# A helical minibinder against an Hpt domain from Anaerovibrio slackiae

The starting design was an 87-residue minibinder that laid its second and third helices against a mostly helical site on its target, an Hpt domain-containing protein from Anaerovibrio slackiae.

Target sequence: MRFQAAAMAGNFSAVAQVIVRGLFWGCFAEVFDMSALTDKLAAYGCNIDEAMGRFLNNEAFYAKCYGKFVADKSFARLGEALQAGDVKGAFEAAHDLKGISANMGITPVYELIVGMVEVLRAGRMPEDAMETYQRLMEMHADLESFAG

Starting binder sequence: MFEFELKAIEKFSAEAREEIEEVLEKLEKELEEESEKASSFNDEIQLYINKQQTFKEELDELGVDLSDEVKEEGILEFNKFLNKFIQ

Backbone model:
């Protein structure tokens, strides 16, 4: 699991290397483990290789966008609009989540909500809207856990 | 104004360097202006992806004299700008 070397705080060699690299790059000690994130996303069914192509392999930028995605207000706004019967507000929130998930390769979210977006676009409330939203928020919790 | 650094300066002609810097500065200005109009993160992420693609295309259009290594350095400089641009 670790350098036997040196327990967590006593994993001194690794910690020293992180500190030195942080002095040169400023953010290494504080940065996502991008390989762990992409492994988890791939196992979750996300098309990460395709998404990284769109991001020109800018991993730091992808990670910042991922943080903004999981924190995006559209997750809460969608639930509020659905509860209120607000078809227009629900469409706007769901459409935003669909667009972000498509660009970032978060395929399970895209596939879950694409049908809902089309029904809302037509001005109708989907009959299974709250069931879909419940599943979406389960996915959101998973996606949040992958960040940290 | 972001200060772009092209580390492989000896591999650019003075003319090619000036053209790359002009493209970078143009796209920086466009991003600043268009991001002020964005009303959602969905709009922002689409804008960023579009500008990355535009930059790559414009580098390819300069590209009779640019090696892949030089193009990649230009892309890395644009990526550093984006990393600082997005909060």
């Amino acid at each position: 699991m670790r350098f036997q070397a040196a327990a967590m705080a006593g994993n001194f060699s690794a910690v020293a290397q992180v500190i030195v690299r942080g002095l040169f790059w400023g953010c290494f000690a504080e940065v996502f483990d991008m390989s762990a994130l992409t492994d988890k996303l791939a196992a979750y069914g996300c098309n990460i290789d395709e998404a990284m192509g769109r991001f020109l392999n800018n991993e730091a930028f992808y990670a910042k966008c991922y943080g903004k995605f999981v924190a995006d207000k559209s997750f809460a706004r969608l639930g509020e609009a659905l509860q209120a019967g607000d078809v227009k507000g629900a469409f706007e929130a769901a459409h935003d989540l669909k667009g972000i998930s498509a660009n970032m390769g978060i395929t399970p979210v895209y596939e879950l909500i694409v049908g809902m977006v089309e029904v809302l676009r037509a001005g109708r409330m989907p009959e299974d809207a709250m069931e879909t939203y419940q599943r979406l928020m389960e996915m959101h919790a998973d996606l949040e856990s992958f960040a940290g | 104004m972001f200060e772009f650094e092209l580390k492989a300066i000896e591999k650019f002609s003075a003319e090619a360097r000036e053209e790359i810097e002009e493209v970078l500065e143009k796209l920086e200005k466009e991003l600043e202006e268009e991001s002020e109009k964005a009303s959602s993160f969905n709009d922002e992420i689409q804008l960023y992806i579009n500008k990355q693609q535009t930059f790559k295309e414009e580098l390819d259009e300069l590209g009779v004299d640019l090696s892949d290594e030089v193009k990649e350095e230009g892309i890395l400089e644009f990526n550093k700008f984006l990393n600082k641009f997005i909060q």

On the binder's second helix, F41, I45, Y48 and I49 covered a largely nonpolar target surface that included F55, F61, C65, F69, I100 and M104. Binder N42, Q46 and Q52 added hydrogen bonds around it. The third helix ran past the target loop bearing L56 and N58, and binder I86 rested near the chain's end against target F61, K64 and K68.

All structures here were modelled, and every effect on binding was judged by computation from the predicted interface, without measurement. Each round mutated the working design, meaning the best binder up to that point.

## 1. N42K and I75M

Predicted affinity fell sharply with N42K and I75M, and the variant could not be placed reliably. Binder N42 had nestled against target D96, G99 and I100, hydrogen bonding to the I100 backbone, while binder I75 had touched target L56. A long, charged lysine may have fitted poorly where a compact amide sat, although the methionine could also have contributed.

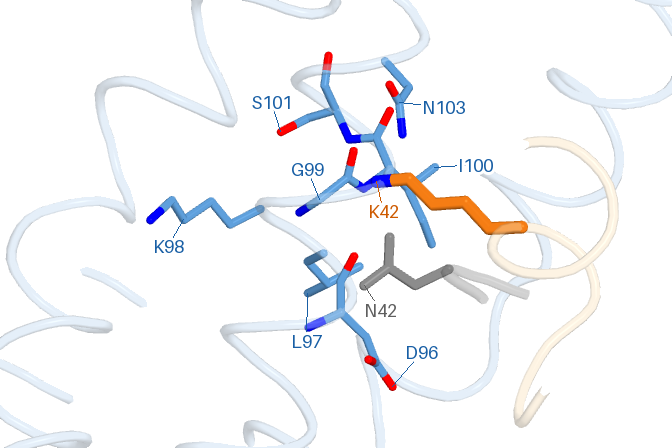
N42K near target D96, G99 and I100, with the variant laid onto the earlier pose and the old side chain gray, the new one orange and target residues blue. These views use one predicted model apiece and draw its polar contacts as dashes; the text goes by what most predictions agree on, which may be fewer bonds.

## 2. Q46Y and L82N

The pairing of Q46Y with L82N was expected to hurt badly, and no credible complex emerged. Binder Q46 had hydrogen bonded to target N103, and L82, on the third helix, had leaned on target F61. Replacing a flexible amide with a ring and a nonpolar contact with an amide could have spoiled either interaction.

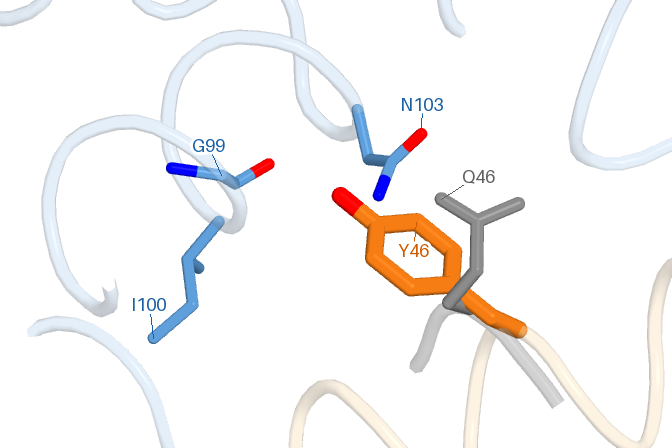
Q46Y beside target G99, I100 and N103, with the variant superimposed on the earlier pose.

## 3. Y48R

Y48R alone brought a steep fall in predicted affinity and left the binding mode uncertain. The binder's tyrosine had lain against target F61. Arginine probably made a poor substitute for that aromatic surface, bringing a charge to a nonpolar contact.

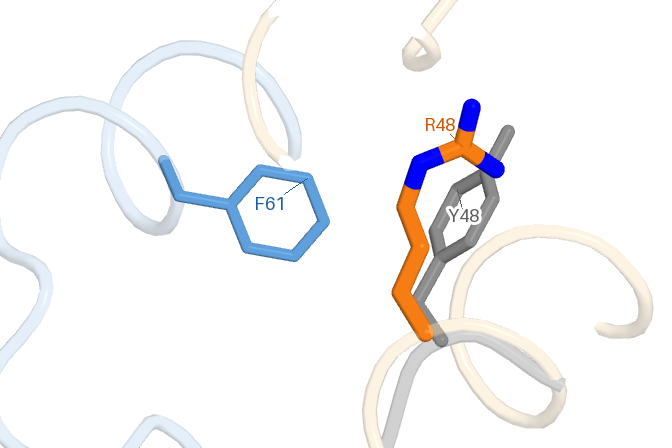
Y48R next to target F61, with the variant placed in the earlier pose.

## 4. F41Y and E44G

Together, F41Y and E44G were expected to hurt severely, and the model found no dependable arrangement. Binder F41 had sat among target C65, K68, F69 and I100, whereas binder E44 had only grazed target K68. The added hydroxyl may have lacked room or a partner, and glycine may have loosened the second helix. The two effects could not be separated.

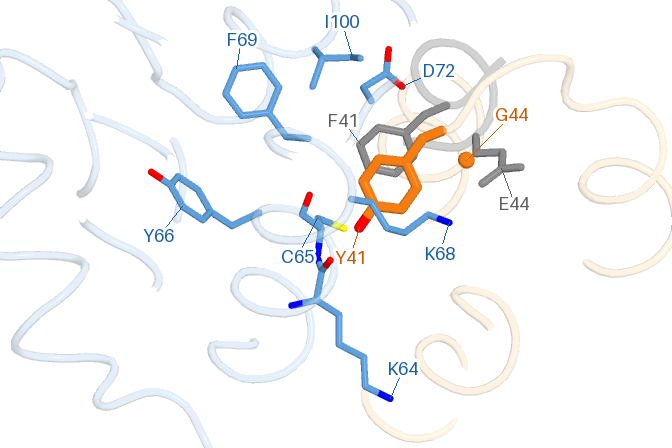
F41Y and E44G near target C65, K68, F69 and I100, overlaid on the earlier pose.

## 5. N42F

With N42F, predicted affinity dropped a long way and no trustworthy pose remained. Phenylalanine could not reproduce the binder asparagine's side-chain hydrogen bonding, and its ring probably crowded target D96, G99 and I100. Like round 1, this suggested that the site suited a small polar residue.

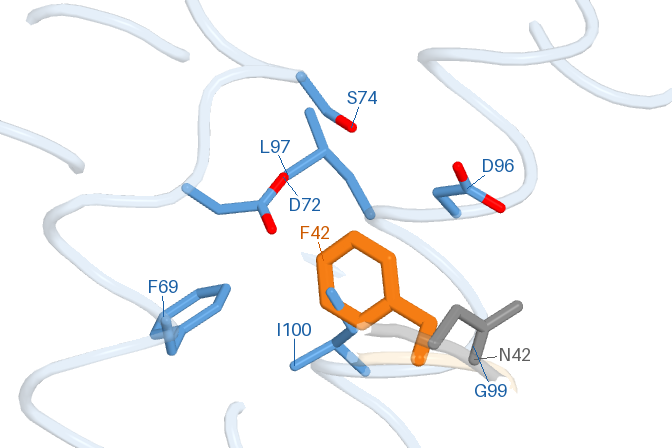
N42F beside target D96, G99 and I100, with the variant set onto the earlier pose.

## 6. I49L and I86L

Predicted affinity fell when I49L was combined with I86L. Binder L49 kept the isoleucine's contacts with target F55 and N103, and binder L86 added target C65 to F61, K64 and K68. Elsewhere, binder N83 lost its hydrogen bond to target N58. That loss may have outweighed the extra packing, but it could not be assigned to either mutation.

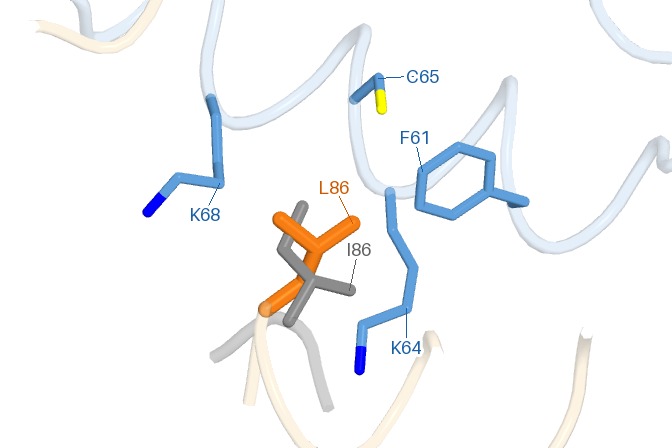
I86L among target F61, K64, C65 and K68.

## 7. E44F and Q46M

E44F with Q46M was expected to do considerable harm, and the binder had no convincing placement. Methionine removed the amide that had linked binder Q46 to target N103, while phenylalanine put a bulky ring where binder E44 had skimmed target K68. Losing the amide was a plausible cause shared with round 2, though neither round isolated it.

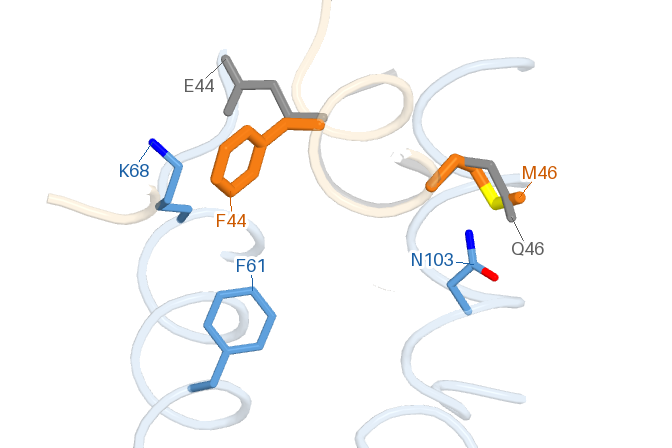
Q46M and E44F with target F61, K68 and N103, shown on the earlier pose.

## 8. N83L and I86W

A large fall in predicted affinity followed N83L and I86W. Binder N83 had hydrogen bonded to target N58, the F61 backbone and, through its own backbone, K64; leucine merely touched target A60. Binder W86 kept the isoleucine's neighbours, added target C65 and made a backbone hydrogen bond to target K64.

On the second helix, binder N42 lost target D96 and binder I45 lost target F55, both gaining contact with target N103. The bigger nonpolar residues apparently did not compensate for the lost polar network.

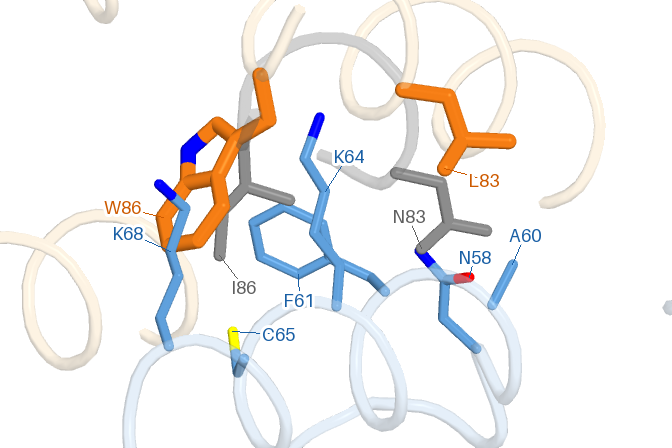
I86W and N83L near target N58, A60, F61, K64, C65 and K68.

## 9. Y48E

Y48E was expected to hurt greatly, and the complex could not be modelled with confidence. Glutamate removed the binder ring that had met target F61. Since both charges had now fared poorly here, the likely requirement was a broad, uncharged surface.

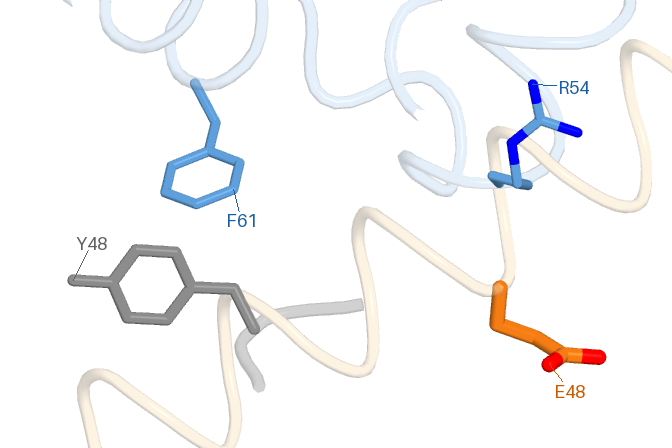
Y48E near target R54 and F61, with the variant laid over the earlier pose.

## 10. I45L

Predicted affinity rose with I45L. In the middle of the binder's second helix, isoleucine had contacted target F55, C65 and M104. Leucine retained F55 and M104, gave up C65 and reached target I100 and N103. It has the same volume but branches farther from the backbone, which probably suited this hollow and also favors a helix. This variant became the working design.

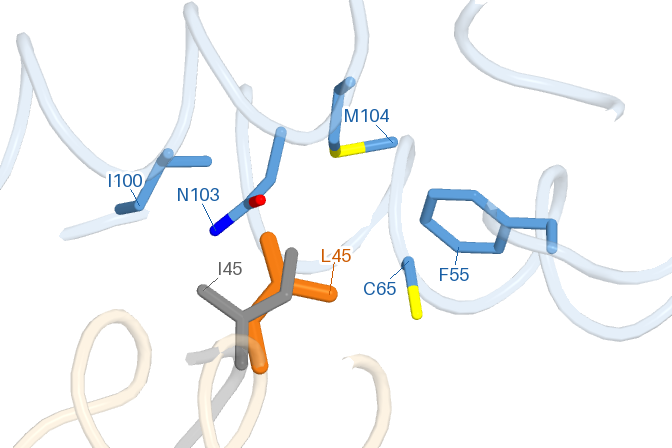
I45L among target F55, C65, I100, N103 and M104.

## 11. I49L and Q52S

Adding I49L and Q52S was expected to help. Binder I49, which in the working design also reached target R54, became a leucine touching only target F55 and N103. Binder S52 kept contact with target L56 but lacked the glutamine's packing and backbone-directed hydrogen bond at target F55. Meanwhile, binder F78 came to rest on target L56.

The smaller serine may have let the third helix settle against that loop. However, I49L had also appeared in the less favorable variant of round 6, and neither mutation was tested alone. Both were carried forward.

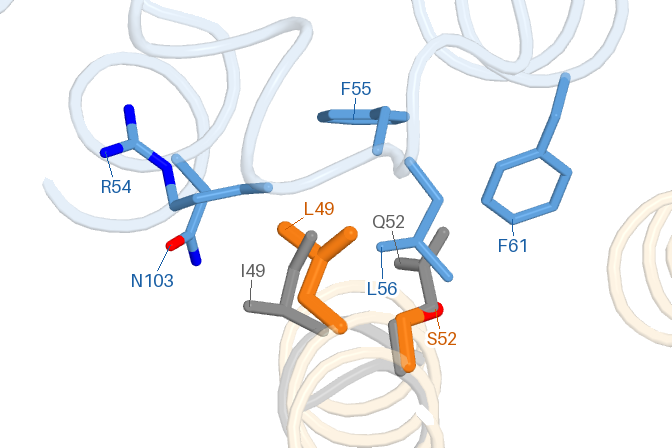
I49L and Q52S beside target R54, F55, L56 and N103.

## 12. L45F

L45F sent predicted affinity sharply down, leaving no well-defined pose. Binder L45 had fitted between target F55, I100, N103 and M104. A hollow that accepted isoleucine and favored leucine was probably too tight for a rigid aromatic ring. Leucine stayed.

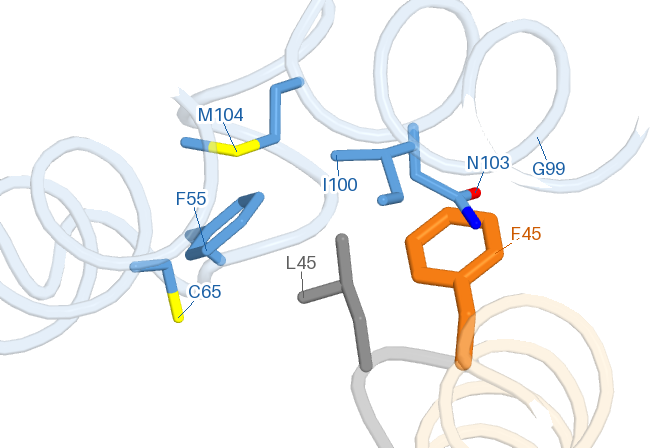
L45F near target F55, I100, N103 and M104, with the variant mapped onto the earlier pose.

## 13. N79H

N79H was expected to hurt. On the binder's third helix, N79 had hydrogen bonded to the backbone of target L56 and, through its own backbone, to target N58. Histidine touched target L56, N58 and F61 and hydrogen bonded to N58, but the link to the L56 backbone disappeared.

Binder L45 and L49 gained target C65 and R54, respectively. Against that, binder N42 lost a hydrogen bond to target D96, binder Y48 left target F61, and binder S52 left target L56. The larger ring seemed to disturb the fit well beyond its own site.

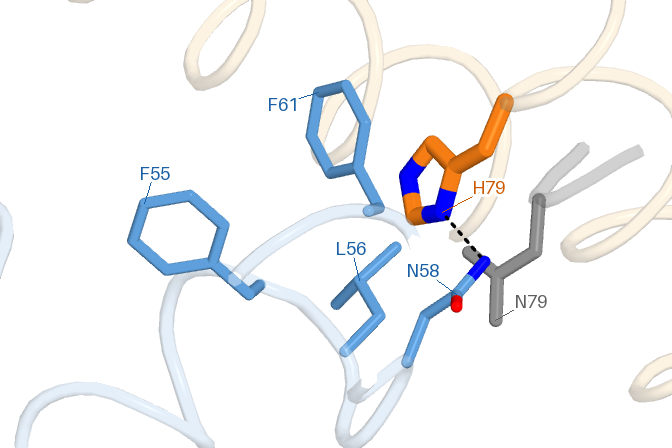
N79H against target F55, L56, N58 and F61.

## 14. S40T and N79H

When S40T accompanied N79H, predicted affinity fell far below that of the working design. In the loop before the binder's second helix, T40 pressed on target D96, which serine had only brushed. Binder H79 repeated its contacts from round 13.

The pose shifted, and binder N83 lost its hydrogen bond to target N58. A new salt bridge between binder E44 and target K68 did not make up the deficit, nor did the added packing of binder L45 and L49. Comparison with round 13 suggested that threonine deepened the loss, perhaps by nudging the binder out of position.

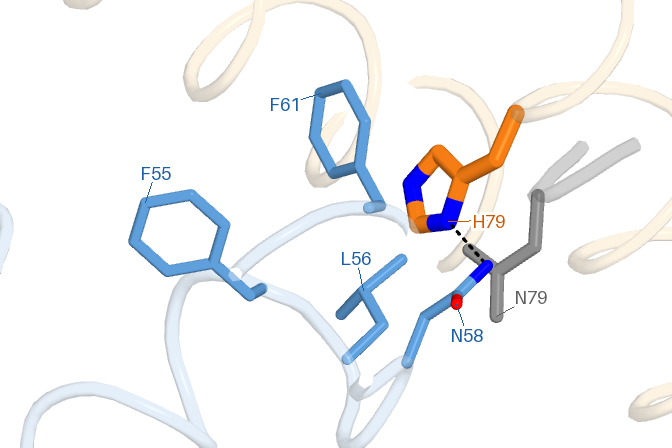
N79H with target F55, L56, N58 and F61 in the round 14 variant.

## 15. Q53H

Predicted affinity was essentially unchanged by Q53H. Neither side chain made lasting contact with the target from this second-helix position. Binder N83 gained a hydrogen bond to the target F61 backbone, while binder K56 lost contact with target L56. The working design kept its glutamine.

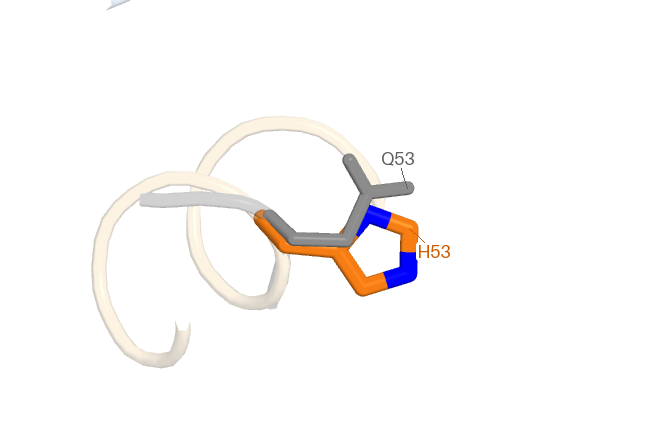
Q53H, with no target residue near enough to be drawn.

## 16. V23I and N79H

The combination of V23I and N79H lowered predicted affinity. Position 23, on the binder's first helix, stayed clear of the target, and binder H79 again lacked the bond to the target L56 backbone. The pose moved: binder S52 and F78 left target L56, and binder N42 lost its hydrogen bond to target D96, although binder L45 and L49 again gained neighbours. The resemblance to round 13 pointed to histidine as the main cause.

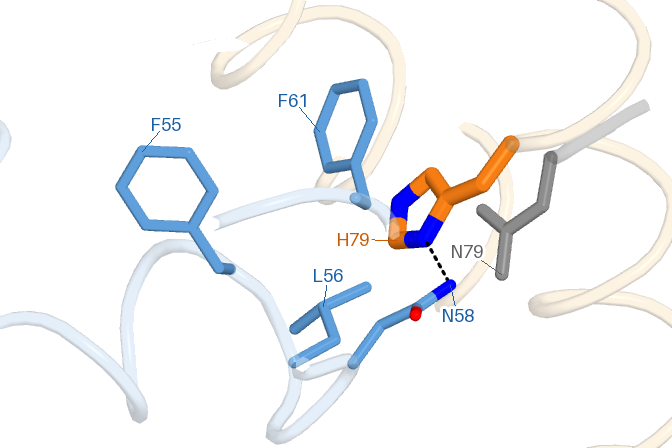
N79H near target F55, L56, N58 and F61, with the old binder laid onto the new pose.

## 17. F41N

F41N was expected to hurt heavily, and no reliable complex was obtained. Asparagine was probably too small and polar to fill the space that binder F41 had occupied among target C65, K68, F69 and I100. Together with round 4, this suggested a preference for a large, wholly nonpolar side chain.

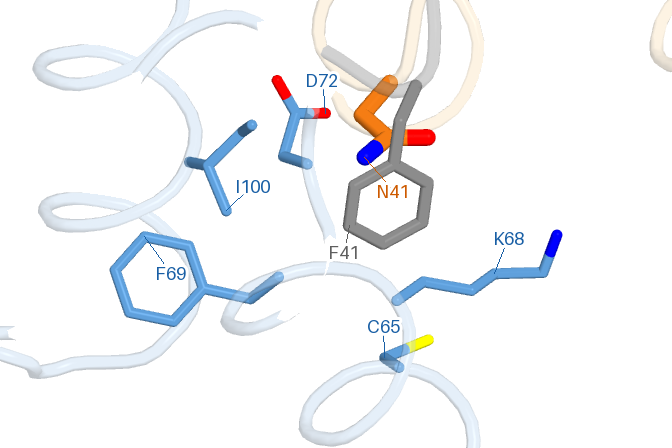
F41N near target C65, K68, F69 and I100, with the variant aligned to the earlier pose.

## What the target wants from a binder

The best design came from round 11 and carried I45L, I49L and Q52S. Its interface was modelled with confidence, and its predicted affinity was far above that of the start.

Final binder sequence: MFEFELKAIEKFSAEAREEIEEVLEKLEKELEEESEKASSFNDELQLYLNKSQTFKEELDELGVDLSDEVKEEGILEFNKFLNKFIQ

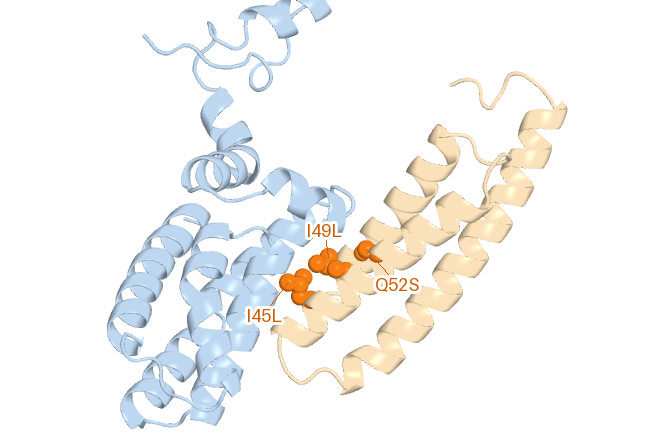
The whole final complex, with the target pale blue, the binder pale orange and side chains that differ from the start as orange spheres.

The predictions favored a closely fitted nonpolar core on the binder's second helix: phenylalanine at 41 against target C65, F69 and I100, leucine at 45 against target F55, I100 and M104, and tyrosine at 48 against target F61. Binder L82 and I86 extended the cover over F61. Leucine at binder position 49 and serine at 52 were favored as a pair, with binder S52, K56 and F78 gathered around target L56.

Around this core, the predictions favored amides. Binder N42 bonded to target D96 and the I100 backbone, and binder N79 held the target's L56 and N58 loop. Binder Q46 and N83 bonded to target N103 and N58, respectively, though both were only ever changed alongside other residues.

The predictions argued against a small polar residue at binder position 41, a charge at 48, and bulky rings at 42, 45 or 79. Extra contacts alone were a poor guide, since several variants gained packing while losing hydrogen bonds and predicted affinity.